Student: The target is the bacterial ribosomal silencing factor RsfS: MDSKEKALKTAEFLHDKKAQDIKILELKELTIITDYFVICSAESTTQVKALAEYLQETMQQEGYKLYGIEGFSHAHWVLMDYGDVIVHIFLEETRRYYDLERLWLDAPRIQIEKITSDKSRAVYR

The starting design is a 67-residue minibinder: MSEKESISEIISKLRRLYRKIVRFANEAADDDDDDDDDDDDELKESKKEFKSFTYILKEFKKIMKNQ

The predicted pose of the binder on its target:
Amino acid sequence: MDSKEKALKTAEFLHDKKAQDIKILELKELTIITDYFVICSAESTTQVKALAEYLQETMQQEGYKLYGIEGFSHAHWVLMDYGDVIVHIFLEETRRYYDLERLWLDAPRIQIEKITSDKSRAVYR
Amino acid sequence: MSEKESISEIISKLRRLYRKIVRFANEAADDDDDDDDDDDDELKESKKEFKSFTYILKEFKKIMKNQ
Repeated sequence: MDSKEKALKTAEFLHDKKAQDIKILELKELTIITDYFVICSAESTTQVKALAEYLQETMQQEGYKLYGIEGFSHAHWVLMDYGDVIVHIFLEETRRYYDLERLWLDAPRIQIEKITSDKSRAVYR
Repeated sequence: MSEKESISEIISKLRRLYRKIVRFANEAADDDDDDDDDDDDELKESKKEFKSFTYILKEFKKIMKNQ
């Protein structure tokens, strides 16, 4: 499975579960630890946990290996390590505090709406 | 004479360290249990560690490219 396809799949699952402000950062040329970050926000710790649980279930059904999960119990910042894709599920305030997007400002962003099928939100009137 | 670690072992160790820094960030955010001034210092230290480790990850990639 291509790592970009895995990143897009995680973003689709998070979108289906109403995650906010989903960003995909391409890290292949910037670090050796992973190929992509997928970053999103939730409004509450309950929603953060729900997103993490949903993603874990759907990714397991797709056959992707989860190498580690951090922060689930406190749920201010949940990290899910899928190897060549690392997923970050944040409370919005925590996302602003650590500001990963600024730390990785030089990473290309992948446009989710353009990459998904044309039946999605790309048709606006 | 020491044995060389493989690149995949180094990547695994770096990913484990990254996960530990995120664990520390979650633990540092626990502010309701204590009135201690050290809670704010832990949160600031967590942010500093995260920035420093991000820099290390970028430098490691440069080293790998140059051999």

How does it sit?

Tutor: Every structure and binding effect here is computed rather than measured. Binder helix 1 runs from the target's Ile32 and Ile33 loop across strands bearing Trp77, Leu79 and Asp81. Helix 2 passes over the target's helical Tyr97, Tyr98, Leu103 and Trp104, then returns to that loop. Each trial modifies the best design so far, called the parent.

Student: The first trial puts tyrosine in place of Arg23 on helix 1 and phenylalanine in place of Leu57 on helix 2. The old residues touch target Glu70 and Ile33, respectively. Do these swaps hurt binding?

Tutor: Yes, predicted binding suffers badly, and no reliable bound arrangement emerges. The rings may crowd the interface, but neither swap can be blamed alone.

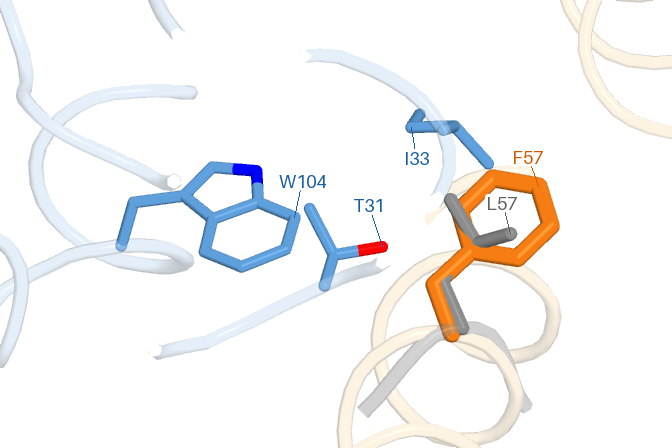
Phenylalanine (orange) in place of Leu57 (gray), with target Thr31, Ile33 and Trp104 in blue. Each close-up shows one of several predicted models, with close polar atoms joined by dashes; the text follows the consensus of the predictions, so the two can differ.

Student: On helix 1, Ile11 touches target Ile32, and Tyr18 touches target Ile33, Phe37, Leu79 and His88. Do threonine in place of Ile11 and histidine in place of Tyr18 make the binder stickier?

Tutor: Yes, it is predicted to be stickier and becomes the parent. Thr11 only grazes the loop, while His18 trades target His88 for Ile86. A smaller ring may fit better against the strands, though either swap could be responsible.

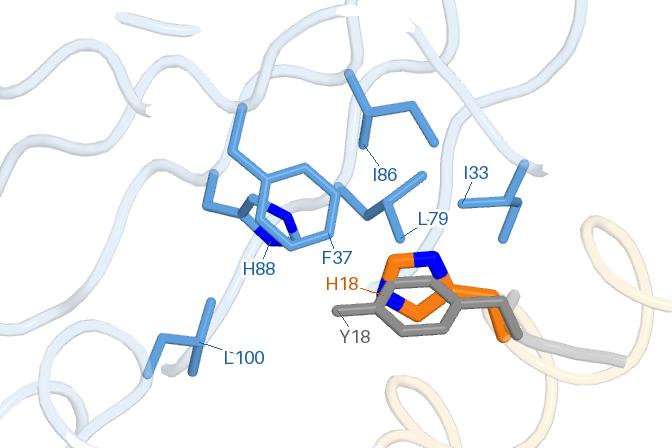
Histidine in place of Tyr18, with target Ile33, Phe37, Leu79, Ile86 and His88.

Student: Lys65, at the end of helix 2, hydrogen-bonds to the backbone of target Glu29. With histidine in its place, do we lose affinity?

Tutor: No, predicted affinity is kept, but without a gain the parent stays. His65 makes no lasting contact, while binder Thr11 and Leu14 settle against target Ile33. The bond seems dispensable.

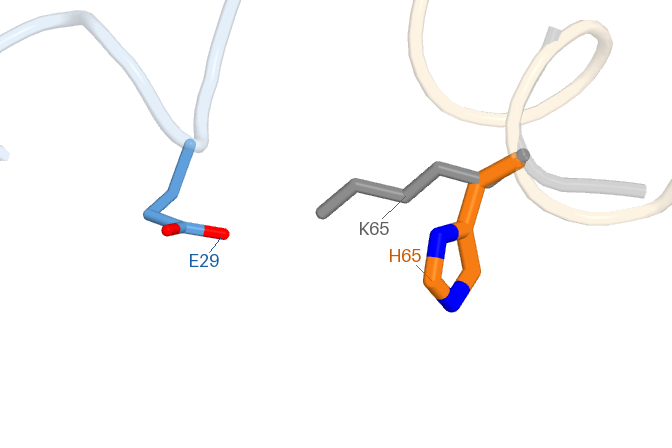
Histidine in place of Lys65, with target Glu29.

Student: Lys47 on helix 2 touches target Tyr97 and Tyr98 and bonds to the former's backbone. Does glutamine in its place hurt binding?

Tutor: No, modelled binding is essentially unchanged. Gln47 lets go of Tyr98 but keeps both interactions with Tyr97, so a neutral hydrogen-bond donor apparently suffices. The parent retains lysine.

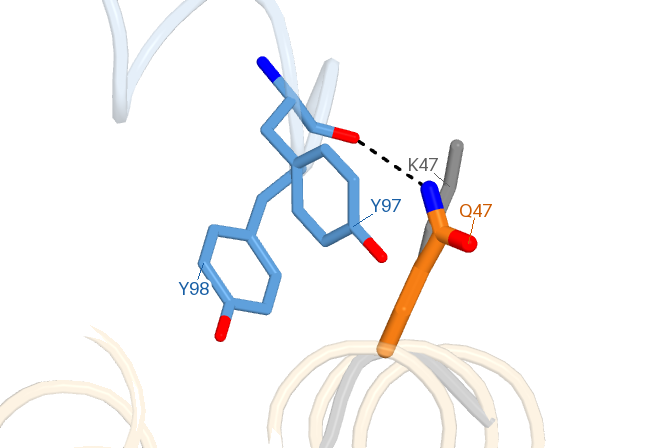
Glutamine in place of Lys47, with target Tyr97 and Tyr98.

Student: Arg19 on helix 1 lies against target Glu70 and Leu79 and forms a salt bridge with Asp81. Does lysine in its place make the binder stickier?

Tutor: No, it is predicted to be about equally sticky, so arginine stays. Lys19 keeps those partners and adds target Gly68. Another long, positive side chain probably does much the same job.

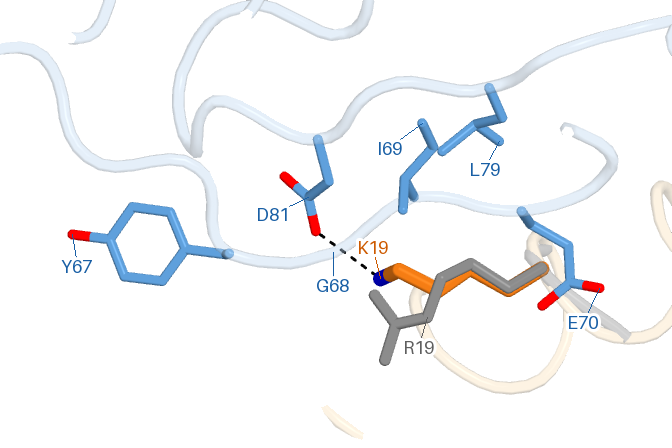
Lysine in place of Arg19, with target Gly68, Glu70, Leu79 and Asp81.

Student: Leu43 on helix 2 rests on target Tyr97 and hydrogen-bonds to it through the binder backbone. With glutamate in its place, do we lose affinity?

Tutor: Yes, computed affinity falls, and the swap is dropped. Glu43 hardly reaches Tyr97. A charged carboxylate is probably a poor substitute for leucine's greasy surface against an aromatic ring.

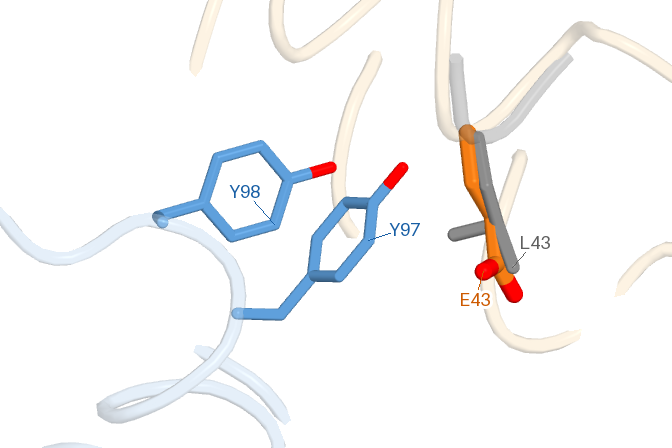
Glutamate in place of Leu43, with target Tyr97 and Tyr98.

Student: Arg15 on helix 1 touches target Ile33, bonds to the backbones of Ile33 and Gly83, and pairs with Asp81. Does lysine in its place hurt binding?

Tutor: No, it helps in the prediction, giving a new parent. Lys15 keeps those interactions and also nestles against Asp81. Binder Leu14 gains contact with target Ile33 as binder His18 and Phe53 lose it. Lysine's slimmer tip may deliver the same charge with a better fit.

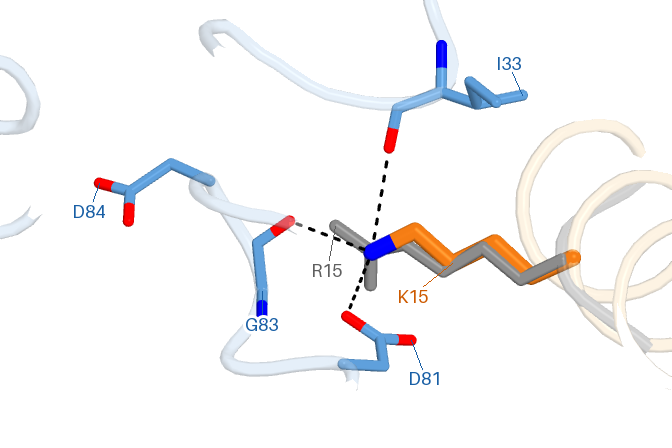
Lysine in place of Arg15, with target Ile33, Asp81 and Gly83.

Student: Leu14 on helix 1 sits against target Ile32 and Ile33. Does asparagine in its place make the binder stickier?

Tutor: No, it is predicted to be far less sticky, with no dependable placement on the target. Leucine stays. The isoleucines probably need a hydrophobic partner, since their side chains cannot satisfy an amide's hydrogen bonds.

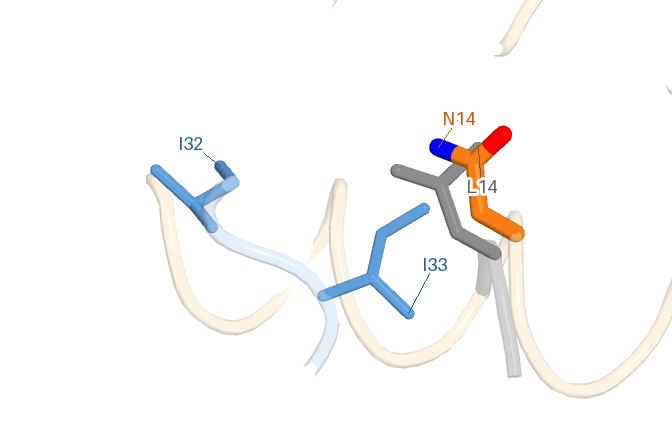
Asparagine in place of Leu14, with target Ile32 and Ile33.

Student: Binder Leu57 now touches target Ile33 and Trp104. With isoleucine in its place, do we lose affinity?

Tutor: Yes, predicted affinity falls sharply, so the parent stands. Ile57 keeps both contacts and adds target Thr31, but binder Lys61 and Lys65 lose their bonds to the target backbone at Lys28 and Glu29. Branching nearer the backbone may shift this end of the helix.

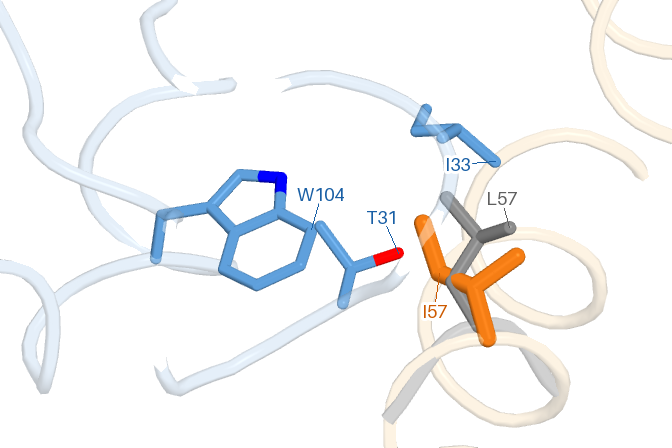
Isoleucine in place of Leu57, with target Thr31, Ile33 and Trp104.

Student: Ala29 on helix 1 touches target His76, and binder Leu43 still meets target Tyr97. Do glutamine in place of Ala29 and valine in place of Leu43 hurt binding?

Tutor: Yes, they hurt modelled binding greatly, and both are dropped. Gln29 still touches His76, whereas Val43 has no stable contact. Valine may be too short, echoing glutamate's weakened contact there, but glutamine could share the blame.

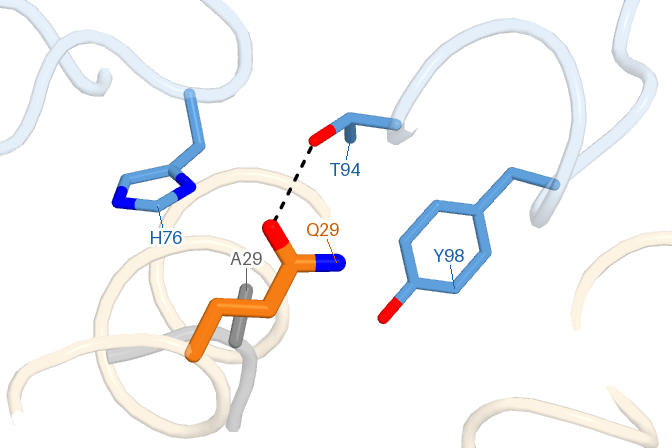
Glutamine in place of Ala29, with target His76, Thr94 and Tyr98.

Student: Ser46 on helix 2 touches and hydrogen-bonds to target Tyr98. Does isoleucine in its place make the binder stickier?

Tutor: No, about equally sticky by prediction, so serine stays. Ile46 lies against the tyrosine without the bond; its larger nonpolar surface may compensate.

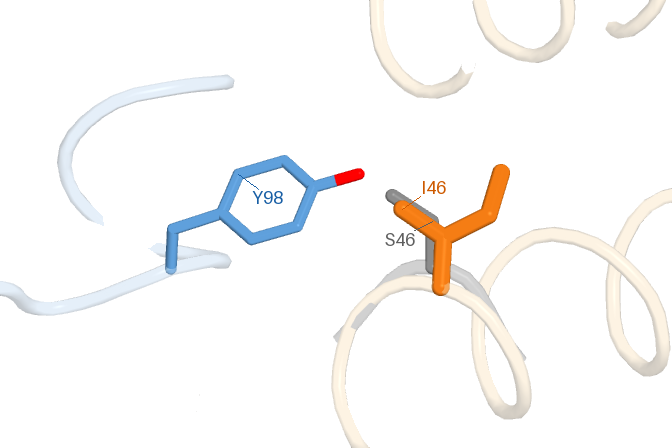
Isoleucine in place of Ser46, with target Tyr98.

Student: Phe50 on helix 2 sits among target Trp77, Leu100 and Leu103. With leucine in its place, do we lose affinity?

Tutor: No, we gain predicted affinity, and this becomes the parent. Leu50 keeps those partners and adds target Tyr98, while binder His18 loses target Ile86. Leucine may fit this hydrophobic patch more easily than a rigid ring.

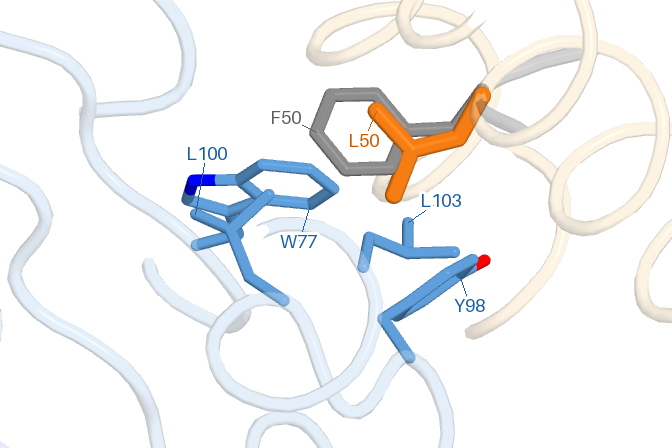
Leucine in place of Phe50, with target Trp77, Tyr98, Leu100 and Leu103.

Student: Ala25 on helix 1 tucks against target Trp77 and Tyr98. Does proline in its place hurt binding?

Tutor: Yes, computed binding is far worse, and the binder cannot be placed with confidence. Proline lacks the backbone hydrogen that helical bonding needs, so it probably distorts the helix. Alanine stays.

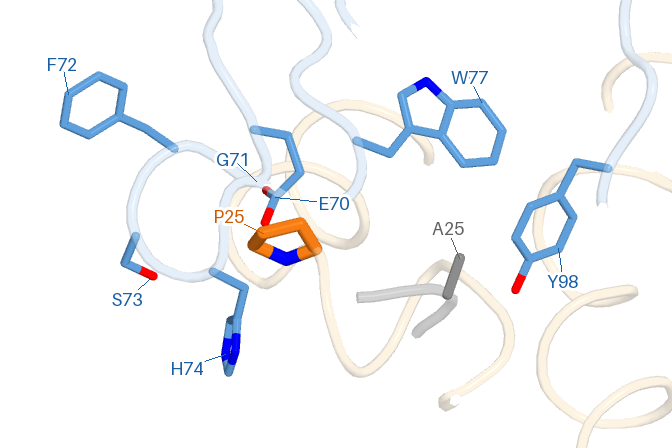
Proline in place of Ala25, laid onto the parent's pose, with target Trp77 and Tyr98.

Student: Glu27 on helix 1 only brushes target His74. Does aspartate in its place make the binder stickier?

Tutor: No, expected stickiness is about equal, and the parent stands. Asp27 also just brushes His74, so shortening this peripheral side chain probably matters little.

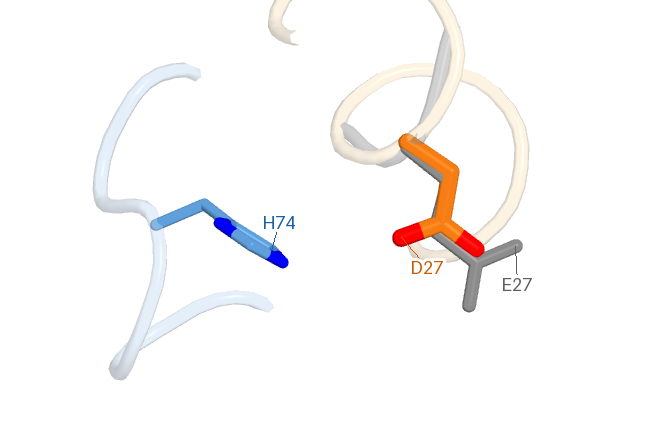
Aspartate in place of Glu27, with target His74.

Student: With valine in place of Ala29, which touches target His76, do we lose affinity?

Tutor: No, modelled affinity is kept, as is the parent. Val29 touches target His76 and Tyr98, while binder Asp30 and Leu43 lose hydrogen bonds to target His74 and Tyr97, respectively. Gains and losses may cancel.

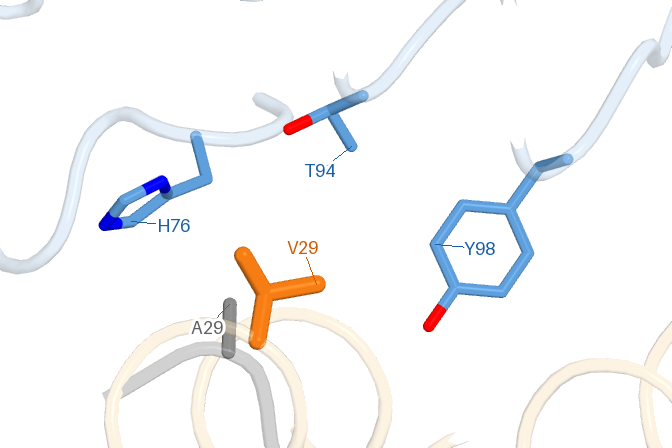
Valine in place of Ala29, with target His76, Thr94 and Tyr98.

Student: Binder Arg19 now touches target Glu70 and pairs with Asp81. Does tyrosine in its place hurt binding?

Tutor: No, predicted binding is essentially unchanged, and arginine stays. Tyr19 spreads over target Gly68, Glu70, Leu79 and Asp81, hydrogen-bonding to the aspartate. Alongside the lysine result, this suggests that reach and a donor matter more here than charge.

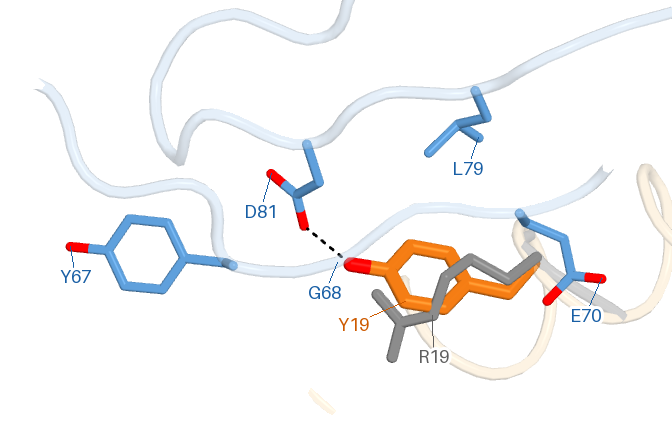
Tyrosine in place of Arg19, with target Gly68, Glu70, Leu79 and Asp81.

Student: Asp30 on helix 1 hydrogen-bonds to target His74 and His76. Does glutamate in its place make the binder stickier?

Tutor: No, it is computed to be about equally sticky, so aspartate stays. Glu30 touches both histidines but bonds only to His76. The added packing may offset the lost bond.

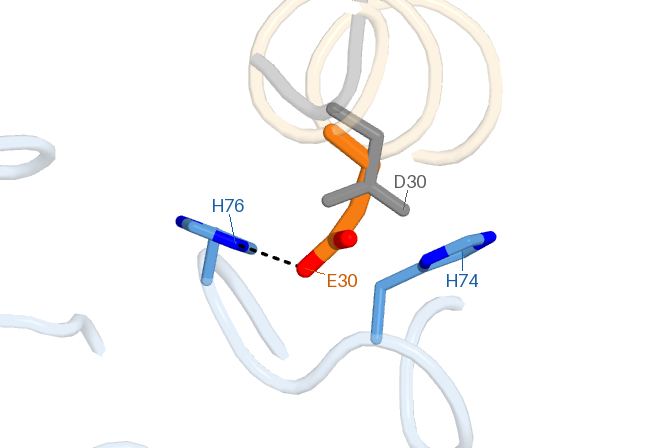
Glutamate in place of Asp30, with target His74 and His76.

Student: Binder Lys15 holds target Ile33, Gly83 and Asp81, while binder Lys65 pairs with target Glu29 and bonds to its backbone. With glutamate in place of Lys15 and arginine in place of Lys65, do we lose affinity?

Tutor: Yes, predicted affinity falls steeply, and neither is kept. Glu15 loses lysine's interactions and puts negative charge beside Asp81. Arg65 keeps the backbone bond but not the salt bridge. Repulsion is the likelier cause, since position 65 tolerates histidine, though the swaps are not separated.

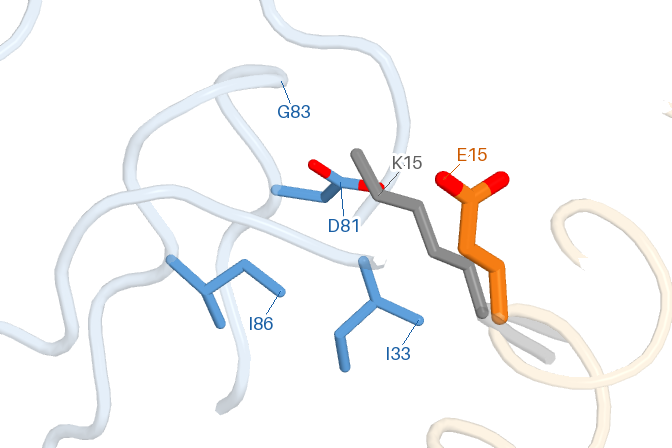
Glutamate in place of Lys15, with target Ile33, Asp81, Gly83 and Ile86.

Student: Which design is best overall?

Tutor: The one carrying Thr11, Lys15, His18 and Leu50: MSEKESISEITSKLKRLHRKIVRFANEAADDDDDDDDDDDDELKESKKELKSFTYILKEFKKIMKNQ

Its predicted binding is far better than the starting design's, and its interface is modelled with confidence.

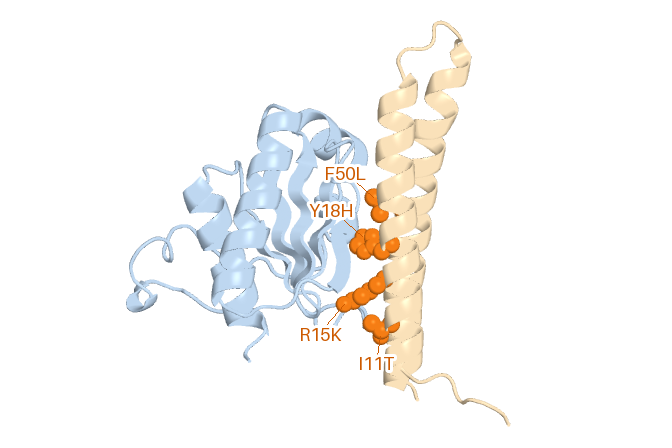
The final complex, with the target pale blue, the binder pale orange and the changed side chains as orange spheres.

Student: What does this target want from a binder?

Tutor: The predictions favor well-fitted hydrophobic side chains. Leucine suits binder position 14 against target Ile32 and Ile33, position 43 against Tyr97, position 50 among Trp77, Tyr98, Leu100 and Leu103, and position 57 against Ile33 and Trp104.

They also favor a positive residue at binder position 15 beside target Asp81, with lysine ahead of arginine. Binder Thr11 and His18 are supported only as a pair. Position 19 accepts long donors that reach the same aspartate, and the single swaps at 27, 29, 30, 46, 47 and 65 make little difference.

The predictions argue against asparagine at 14, proline at 25, glutamate at 43 and even isoleucine at 57. From paired swaps, and so less certainly, they also discourage negative charge at 15, a shorter side chain at 43, and aromatic rings at 23 and 57 together.